Scientist: The target is the MI domain of von Willebrand factor A domain-containing protein DDB_G0286969 from Dictyostelium discoideum, and the binder is a 116-residue nanobody.

Target sequence: KIEDDISMTLDEYAETQDIDEAIECIKEINEPTVLGKQFNIFIMKSLERKEKEKQLIIELFSGILTAQLFNAEQIKEGLKEIIDTIEDIEIDLPFSGVFVATIVGICIESEIFPLNYLEEAYA

Starting nanobody: EVQLVESGGGLVQPGRSLTLSCAASGFSTSIDAMGWYRQAPGKQRELVAAISDVITNYADSVKGRFTISRDNAKNSIYLQMNSLRPEDTALYYCAAGVSEEIESYWGQGTQVTVSS

Predicted complex (target, then binder):
């Protein structure tokens, strides 16, 4: 199942810190018709991790963008429910909003999202 | 000993301002993020504002009225609360996310009461 495979990939990445290997593992999981949902799962599984591991995952995310594993529409699709429910997620997982905002900021800086995305997504 | 100590709470009239402070001490590893959360009676704790090296994050209900800032030299964060409303009444907690741990550290909280 995609959820379990992503969790295993993140477990291994937290130990090895090998971005290229993590990207290859994610490519092997990818189902083209559900990449938006797969991205959602990637973020949700990341939010459950220690702050140190979340910082490592931010570096992995930069590599994921460079490798073009997900396009802009898939990333928007995966983030929508998370952004819409971030207040609820924060109840159980403090600082989740900082992580999600950091991911979005990287997308804007990389020009995957326009600057006005913040106004529309966080409205 | 690890401590987060909040100060600056009090009773104020609607429309007035308060500044909350939180001083962190005793941490042996880096603090990746700090922030303010609040809990009103009968409600769940909610984010108010958080700050990292990279970004600030605000709850929608406080955007434009509250500003979080950090002074790394003093290991402290501040929350400037303007245009206070009765809905802002709550116990305000300082929180810190540290690199090596899953769980956050929490202060004991400072009460803010906004009433006529």
């Amino acid at each position: 199942k995609i959820e379990d495979d992503i969790s295993m990939t993140l477990d291994e990445y937290a130990e090895t810190q090998d971005i290229d290997e993590a990207i290859e593992c994610i490519k092997e999981i990818n189902e083209p018709t559900v990449l938006g949902k797969q991205f959602n799962i990637f973020i949700m599984k990341s939010l459950e991790r220690k702050e140190k591991e979340k910082q490592l995952i931010i570096e992995l995310f930069s590599g994921i963008l460079t490798a073009q594993l997900f396009n802009a529409e898939q990333i928007k699709e995966g983030l929508k429910e998370i952004i819409d429910t971030i207040e609820d997620i924060e109840i159980d997982l403090p600082f989740s909003g900082v992580f999600v905002a950091t991911i979005v900021g990287i997308c804007i800086e990389s020009e995957i999202f326009p600057l006005n995305y913040l106004e529309e997504a966080y409205a | 000993e690890v401590q987060l100590v909040e100060s600056g709470g009090g009773l104020v009239q609607p429309g007035r301002s308060l500044t909350l402070s939180c001083a962190a001490s005793g941490f042996s590893t880096s603090i990746d993020a700090m922030g303010w959360y609040r809990q009103a009676p009968g409600k769940q704790r909610e984010l108010v504002a958080a700050i990292s090296d990279v970004i600030t994050n605000y709850a929608d209900s406080v955007k434009g009225r509250f500003t979080i800032s950090r002074d790394n030299a003093k290991n402290s964060i501040y929350l400037q609360m303007n245009s206070l409303r009765p809905e802002d009444t709550a116990l305000y907690y300082c929180a810190a996310g540290v690199s090596e741990e899953i769980e956050s550290y929490w202060g004991q909280g400072t009460q803010v009461t906004v009433s006529s």

Where is the binding site?

Colleague: It spans helices and loops, with target K50, E51 and K52 forming a charged stretch and P94, F95 and V98 a hydrophobic patch. Numbering runs sequentially along each chain, without an antibody scheme. All structures and changes in binding are computed predictions, unconfirmed by measurement.

Scientist: What happens with the binder mutations A33->L in CDR1 and S104->F in CDR3?

Colleague: That design is expected to be a weaker binder, so the start remains the baseline. Originally, binder A33 rests against target F95, and S104 grazes target P94 and F95. The mutant cannot be placed reliably. Crowding by either larger side chain is plausible, but only an inference.

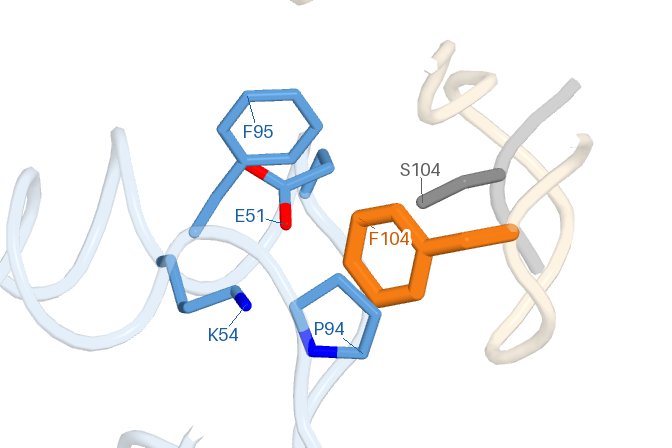
S104->F near target E51, K54, P94 and F95, with the old side chain gray, the new one orange and target residues blue. Here and below, any dashes link polar atoms that lie close in one sampled model; the text goes by what most predictions agree on, which may be fewer bonds.

Scientist: What about G35->M in CDR1 with I55->Y in CDR2?

Colleague: A much weaker binder is expected, and both are dropped. Binder G35 lies at the edge of target F95, while I55 sits against target V98 and A101. Either larger residue may lack room, but the new placement is too uncertain to interpret.

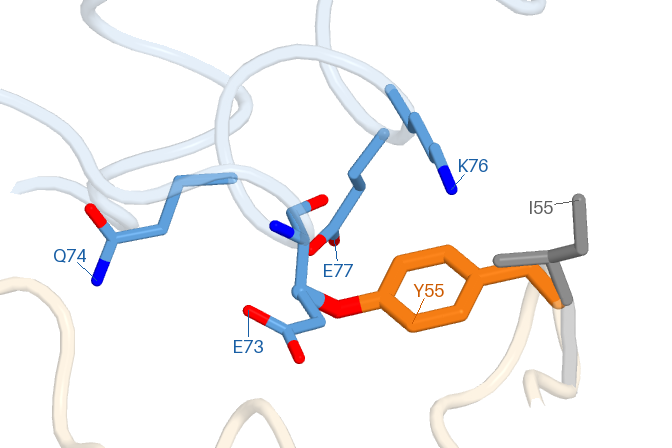
I55->Y with target E73, Q74, K76 and E77, the old binder superimposed on the new pose.

Scientist: And M34->N with G35->L, both in CDR1?

Colleague: This is also expected to be a much weaker binder, so the baseline stays. Both original residues only skim target F95, and no dependable arrangement emerges for their replacements. Position 34 usually faces a nanobody's core, where asparagine fits poorly. Bulk at 35 may also hurt, although neither design isolates it.

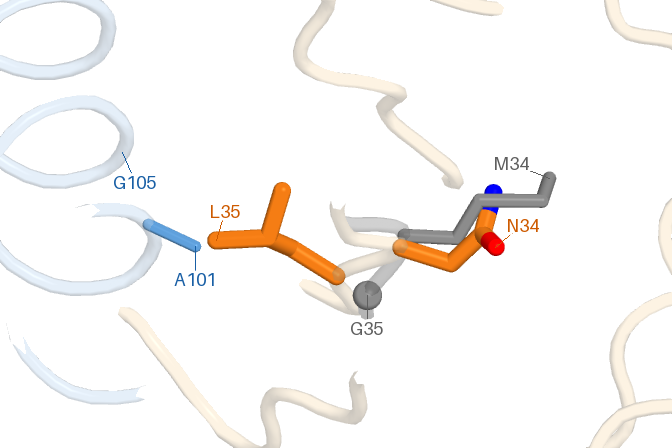
G35->L and M34->N with target A101 and G105, the old binder superimposed on the new pose.

Scientist: How does G97->A in CDR3 fare alone?

Colleague: It is expected to be a stronger binder and becomes the baseline. The glycine hardly reaches target E51 and F95, whereas alanine settles against both. Its methyl group probably fills a small gap, and may also steady the loop.

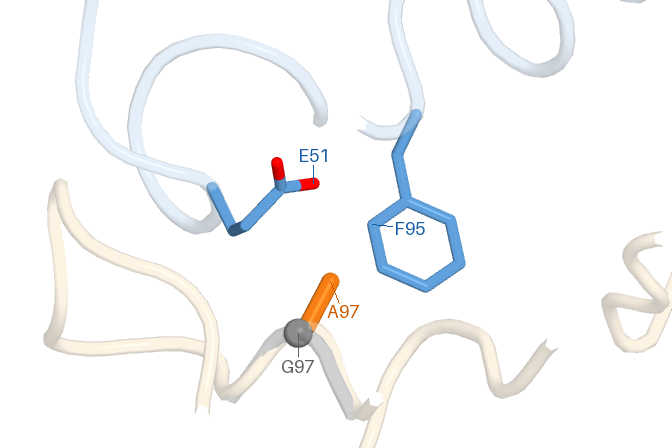
G97->A beside target E51 and F95.

Scientist: Suppose that design gains I55->N in CDR2, plus S99->H and S104->V in CDR3.

Colleague: It is expected to bind about as well, and none is kept. Binder N55 trades hydrophobic contact with target V98 and A101 for a hydrogen bond to target T102. Binder H99 keeps the backbone hydrogen bond with target K52 and also leans on that residue, while V104 fits against target P94 and F95. The gains and losses may cancel.

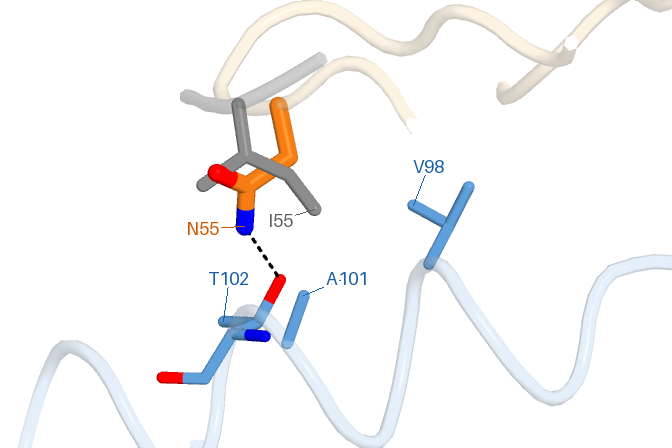
I55->N beside target V98, A101 and T102.

Scientist: What of A33->V, I55->A and S104->P, one in each CDR?

Colleague: Together they give what is expected to be a stronger binder, the new baseline. Binder V33 reaches target V98 as well as F95, and P104 closes on target P94. Binder A55 retreats to faint contact with target V98, A101 and T102. Compact nonpolar residues may suit this patch, and proline may stiffen CDR3, but no single mutation can take the credit.

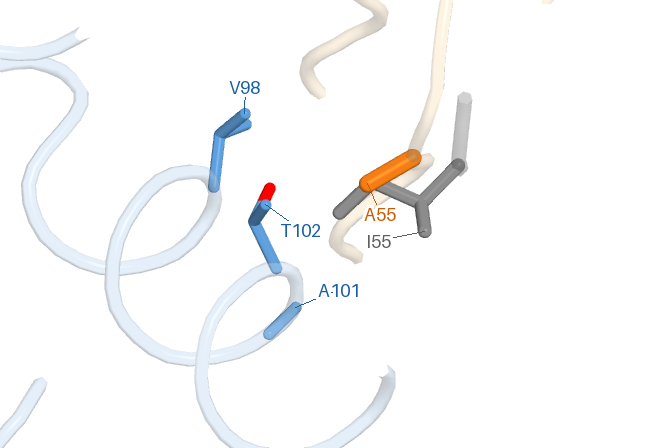
I55->A beside target V98, A101 and T102.

Scientist: How about S52->N in CDR2 and E100->D in CDR3?

Colleague: The expectation is a slightly stronger binder, and both carry forward. Where serine merely brushes target V98, binder N52 lies against it and hydrogen-bonds to target T102. The shorter D100 gives up salt bridges with target K50 and K52, perhaps offsetting some of that gain. Binder V33 also shifts from target V98 to E51, while binder A50 picks up target V98.

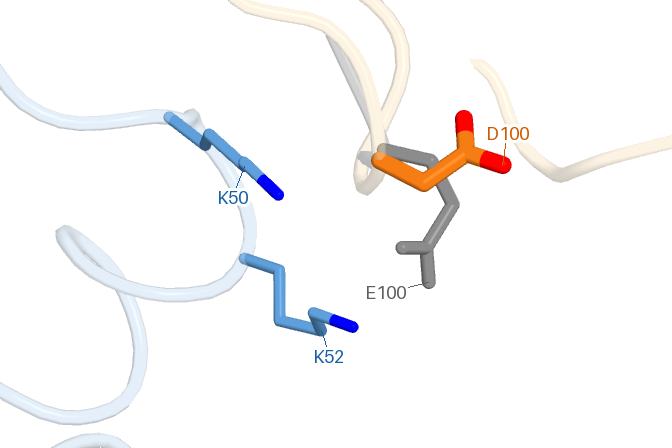
E100->D near target K50 and K52.

Scientist: And N52->Y in CDR2, with the binder's own V98->G and D100->Y in CDR3?

Colleague: That design is expected to be a much weaker binder and is set aside. Binder Y52 contacts target Q55, I58 and V98 but loses the bond to T102. Binder Y100 lies along target K52 and hydrogen-bonds to it, while position 98 still scarcely meets target E51. Elsewhere, binder V54 loses target T102, and binder A97 loses target E51. The rings may displace the loops, or glycine may loosen CDR3.

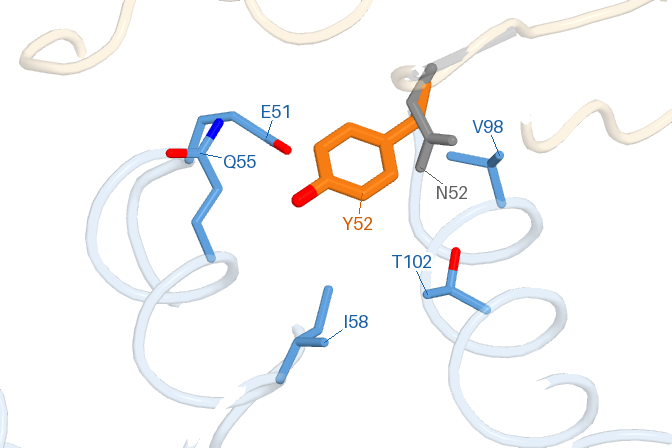
N52->Y among target E51, Q55, I58, V98 and T102.

Scientist: What do V33->M in CDR1 and E101->Q in CDR3 do?

Colleague: They are expected to make a weaker binder, so neither stays. Methionine adds target V98 to valine's contacts with E51 and F95. Position 101 goes from grazing target K50 and E51 to grazing only K50. Binder D32 gains a bond to the backbone of target K52, but framework Y37 shifts from target P94 to E90, and framework L47 loses E90. The longer side chain at 33 may unsettle the surrounding fit.

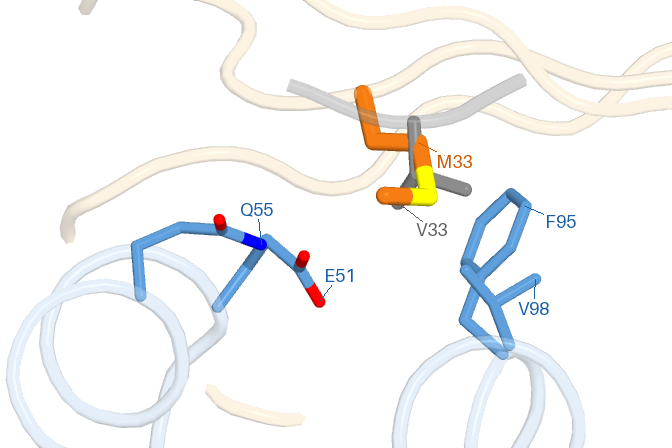
V33->M with target E51, Q55, F95 and V98.

Scientist: What if V33->I in CDR1 comes with A97->D in CDR3?

Colleague: A much weaker binder is expected, leaving the baseline unchanged. Binder I33 adds contact with target V98, which binder A50 loses. Binder D97 still meets target F95 but puts a negative charge beside target E51. Repulsion and the cost of burying a carboxylate are likely causes, though isoleucine may contribute.

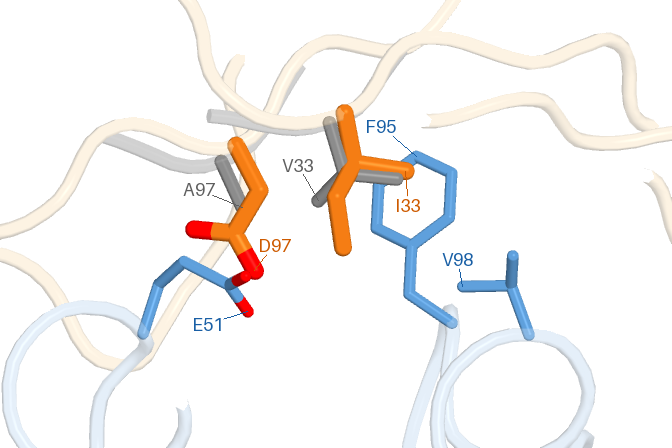
V33->I and A97->D with target E51, F95 and V98.

Scientist: And V33->T by itself?

Colleague: This one is expected to be a stronger binder and takes over as the baseline. Threonine is about valine's size and stays against target F95, but its hydroxyl turns simple contact with target E51 into a hydrogen bond. Binder E101 also gains a backbone bond with E51. A partly polar residue seems well matched to this border between a ring and a charge.

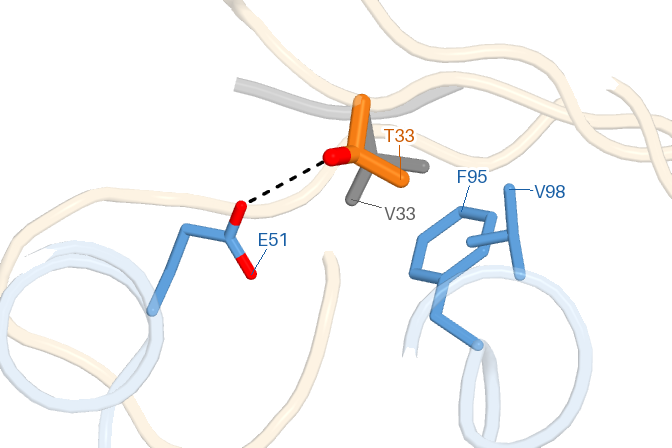
V33->T with target E51, F95 and V98.

Scientist: What comes of N57->D in CDR2 and E101->D in CDR3?

Colleague: The design is expected to be a comparable binder and is not adopted. Position 57 still rests on target G97 and V98, and 101 keeps its backbone bond with target E51. Binder D57 brings a like charge near target E90, while binder D32 sheds both its unfavorable approach to target E51 and its bond to target Q55. Framework Q44 loses target I91. These changes may roughly balance.

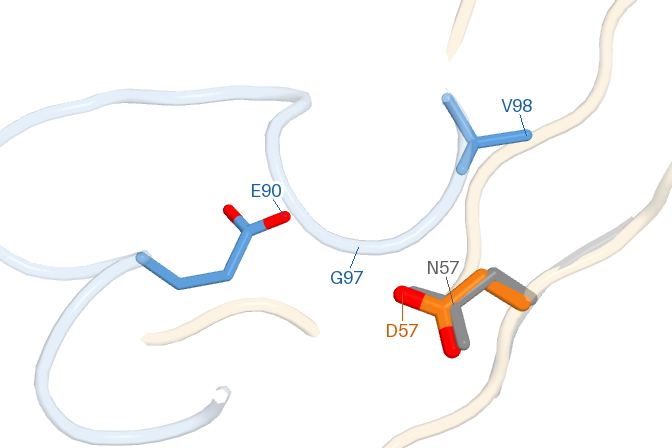
N57->D near target E90, G97 and V98.

Scientist: How about I51->L in CDR2, with A95->L and S99->Y in CDR3?

Colleague: It is expected to be a weaker binder, so the baseline holds. Binder position 51 remains marginal to target V98. Binder L95 extends from target F95 to P94, and Y99 keeps its backbone bond while lying against target K52 and Q55. Despite some other gains, binder D32, A50 and D60 lose interactions with target Q55, V98 and E87, respectively. Added bulk may shift the nanobody, but the responsible mutation is unclear.

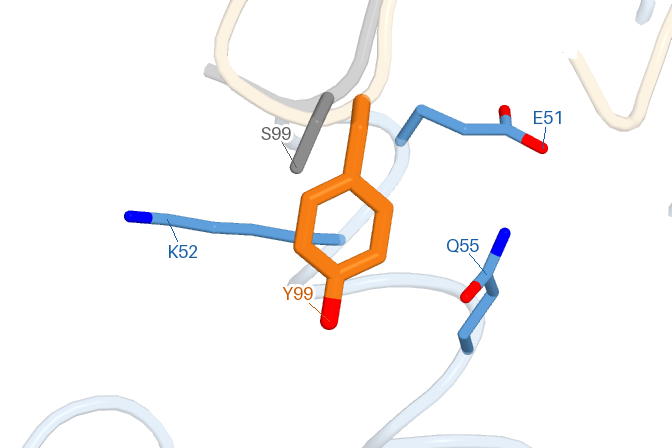
S99->Y near target E51, K52 and Q55.

Scientist: And V54->Y in CDR2 with S99->L in CDR3?

Colleague: The pair is expected to yield a stronger binder, and both are kept. Binder Y54 retains target T102 and reaches the hydrophobic I58. Binder L99 preserves the backbone bond with target K52 and also nestles against that lysine. The added nonpolar contact probably outweighs the lost bond between binder D32 and target Q55, though each mutation's share is unknown.

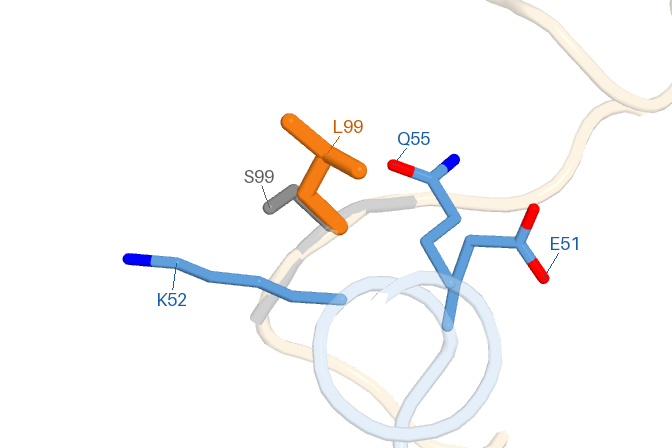
S99->L near target E51, K52 and Q55.

Scientist: Which design is best overall?

Colleague: That one, which differs from the start by A33->T, S52->N, V54->Y, I55->A, G97->A, S99->L, E100->D and S104->P. It is expected to be a much stronger binder than the start, and its interface is predicted with confidence.

Final sequence: EVQLVESGGGLVQPGRSLTLSCAASGFSTSIDTMGWYRQAPGKQRELVAAINDYATNYADSVKGRFTISRDNAKNSIYLQMNSLRPEDTALYYCAAAVLDEIEPYWGQGTQVTVSS

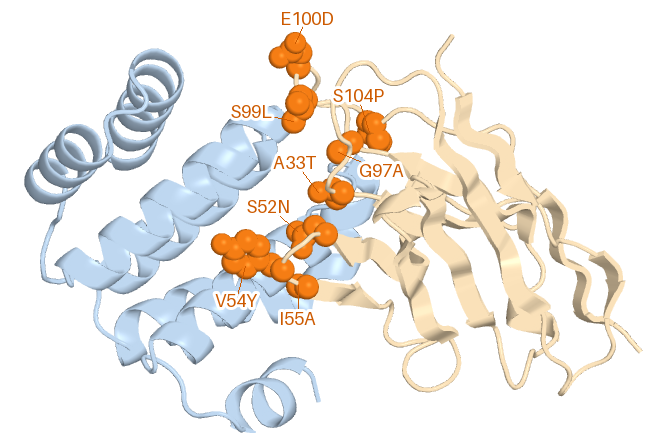
The whole final complex, with the target pale blue, the binder pale orange and side chains that differ from the start as orange spheres.

Scientist: So what does this target want from a binder?

Colleague: The predictions favor a close fit around target P94 and F95, supplied by compact binder residues A50, A95, A97 and P104 and the framework aromatics Y37 and W106. They also favor hydrogen bonds around that patch, from binder T33 to target E51, Y37 to target E90, and N52 to target T102. Further out, larger binder residues are accommodated, with Y54 on target I58 and L99 on target K52, while the CDR3 backbone bonds to target E51 and K52. Among the mutations, T33 and A97 have the clearest support, since each is introduced alone.

The warnings all come from combined mutations, so they are less certain. The predictions favor keeping binder M34 and G35, avoiding large side chains at binder positions 33, 52, 95 and 104, and keeping negative charge out of position 97, beside target E51.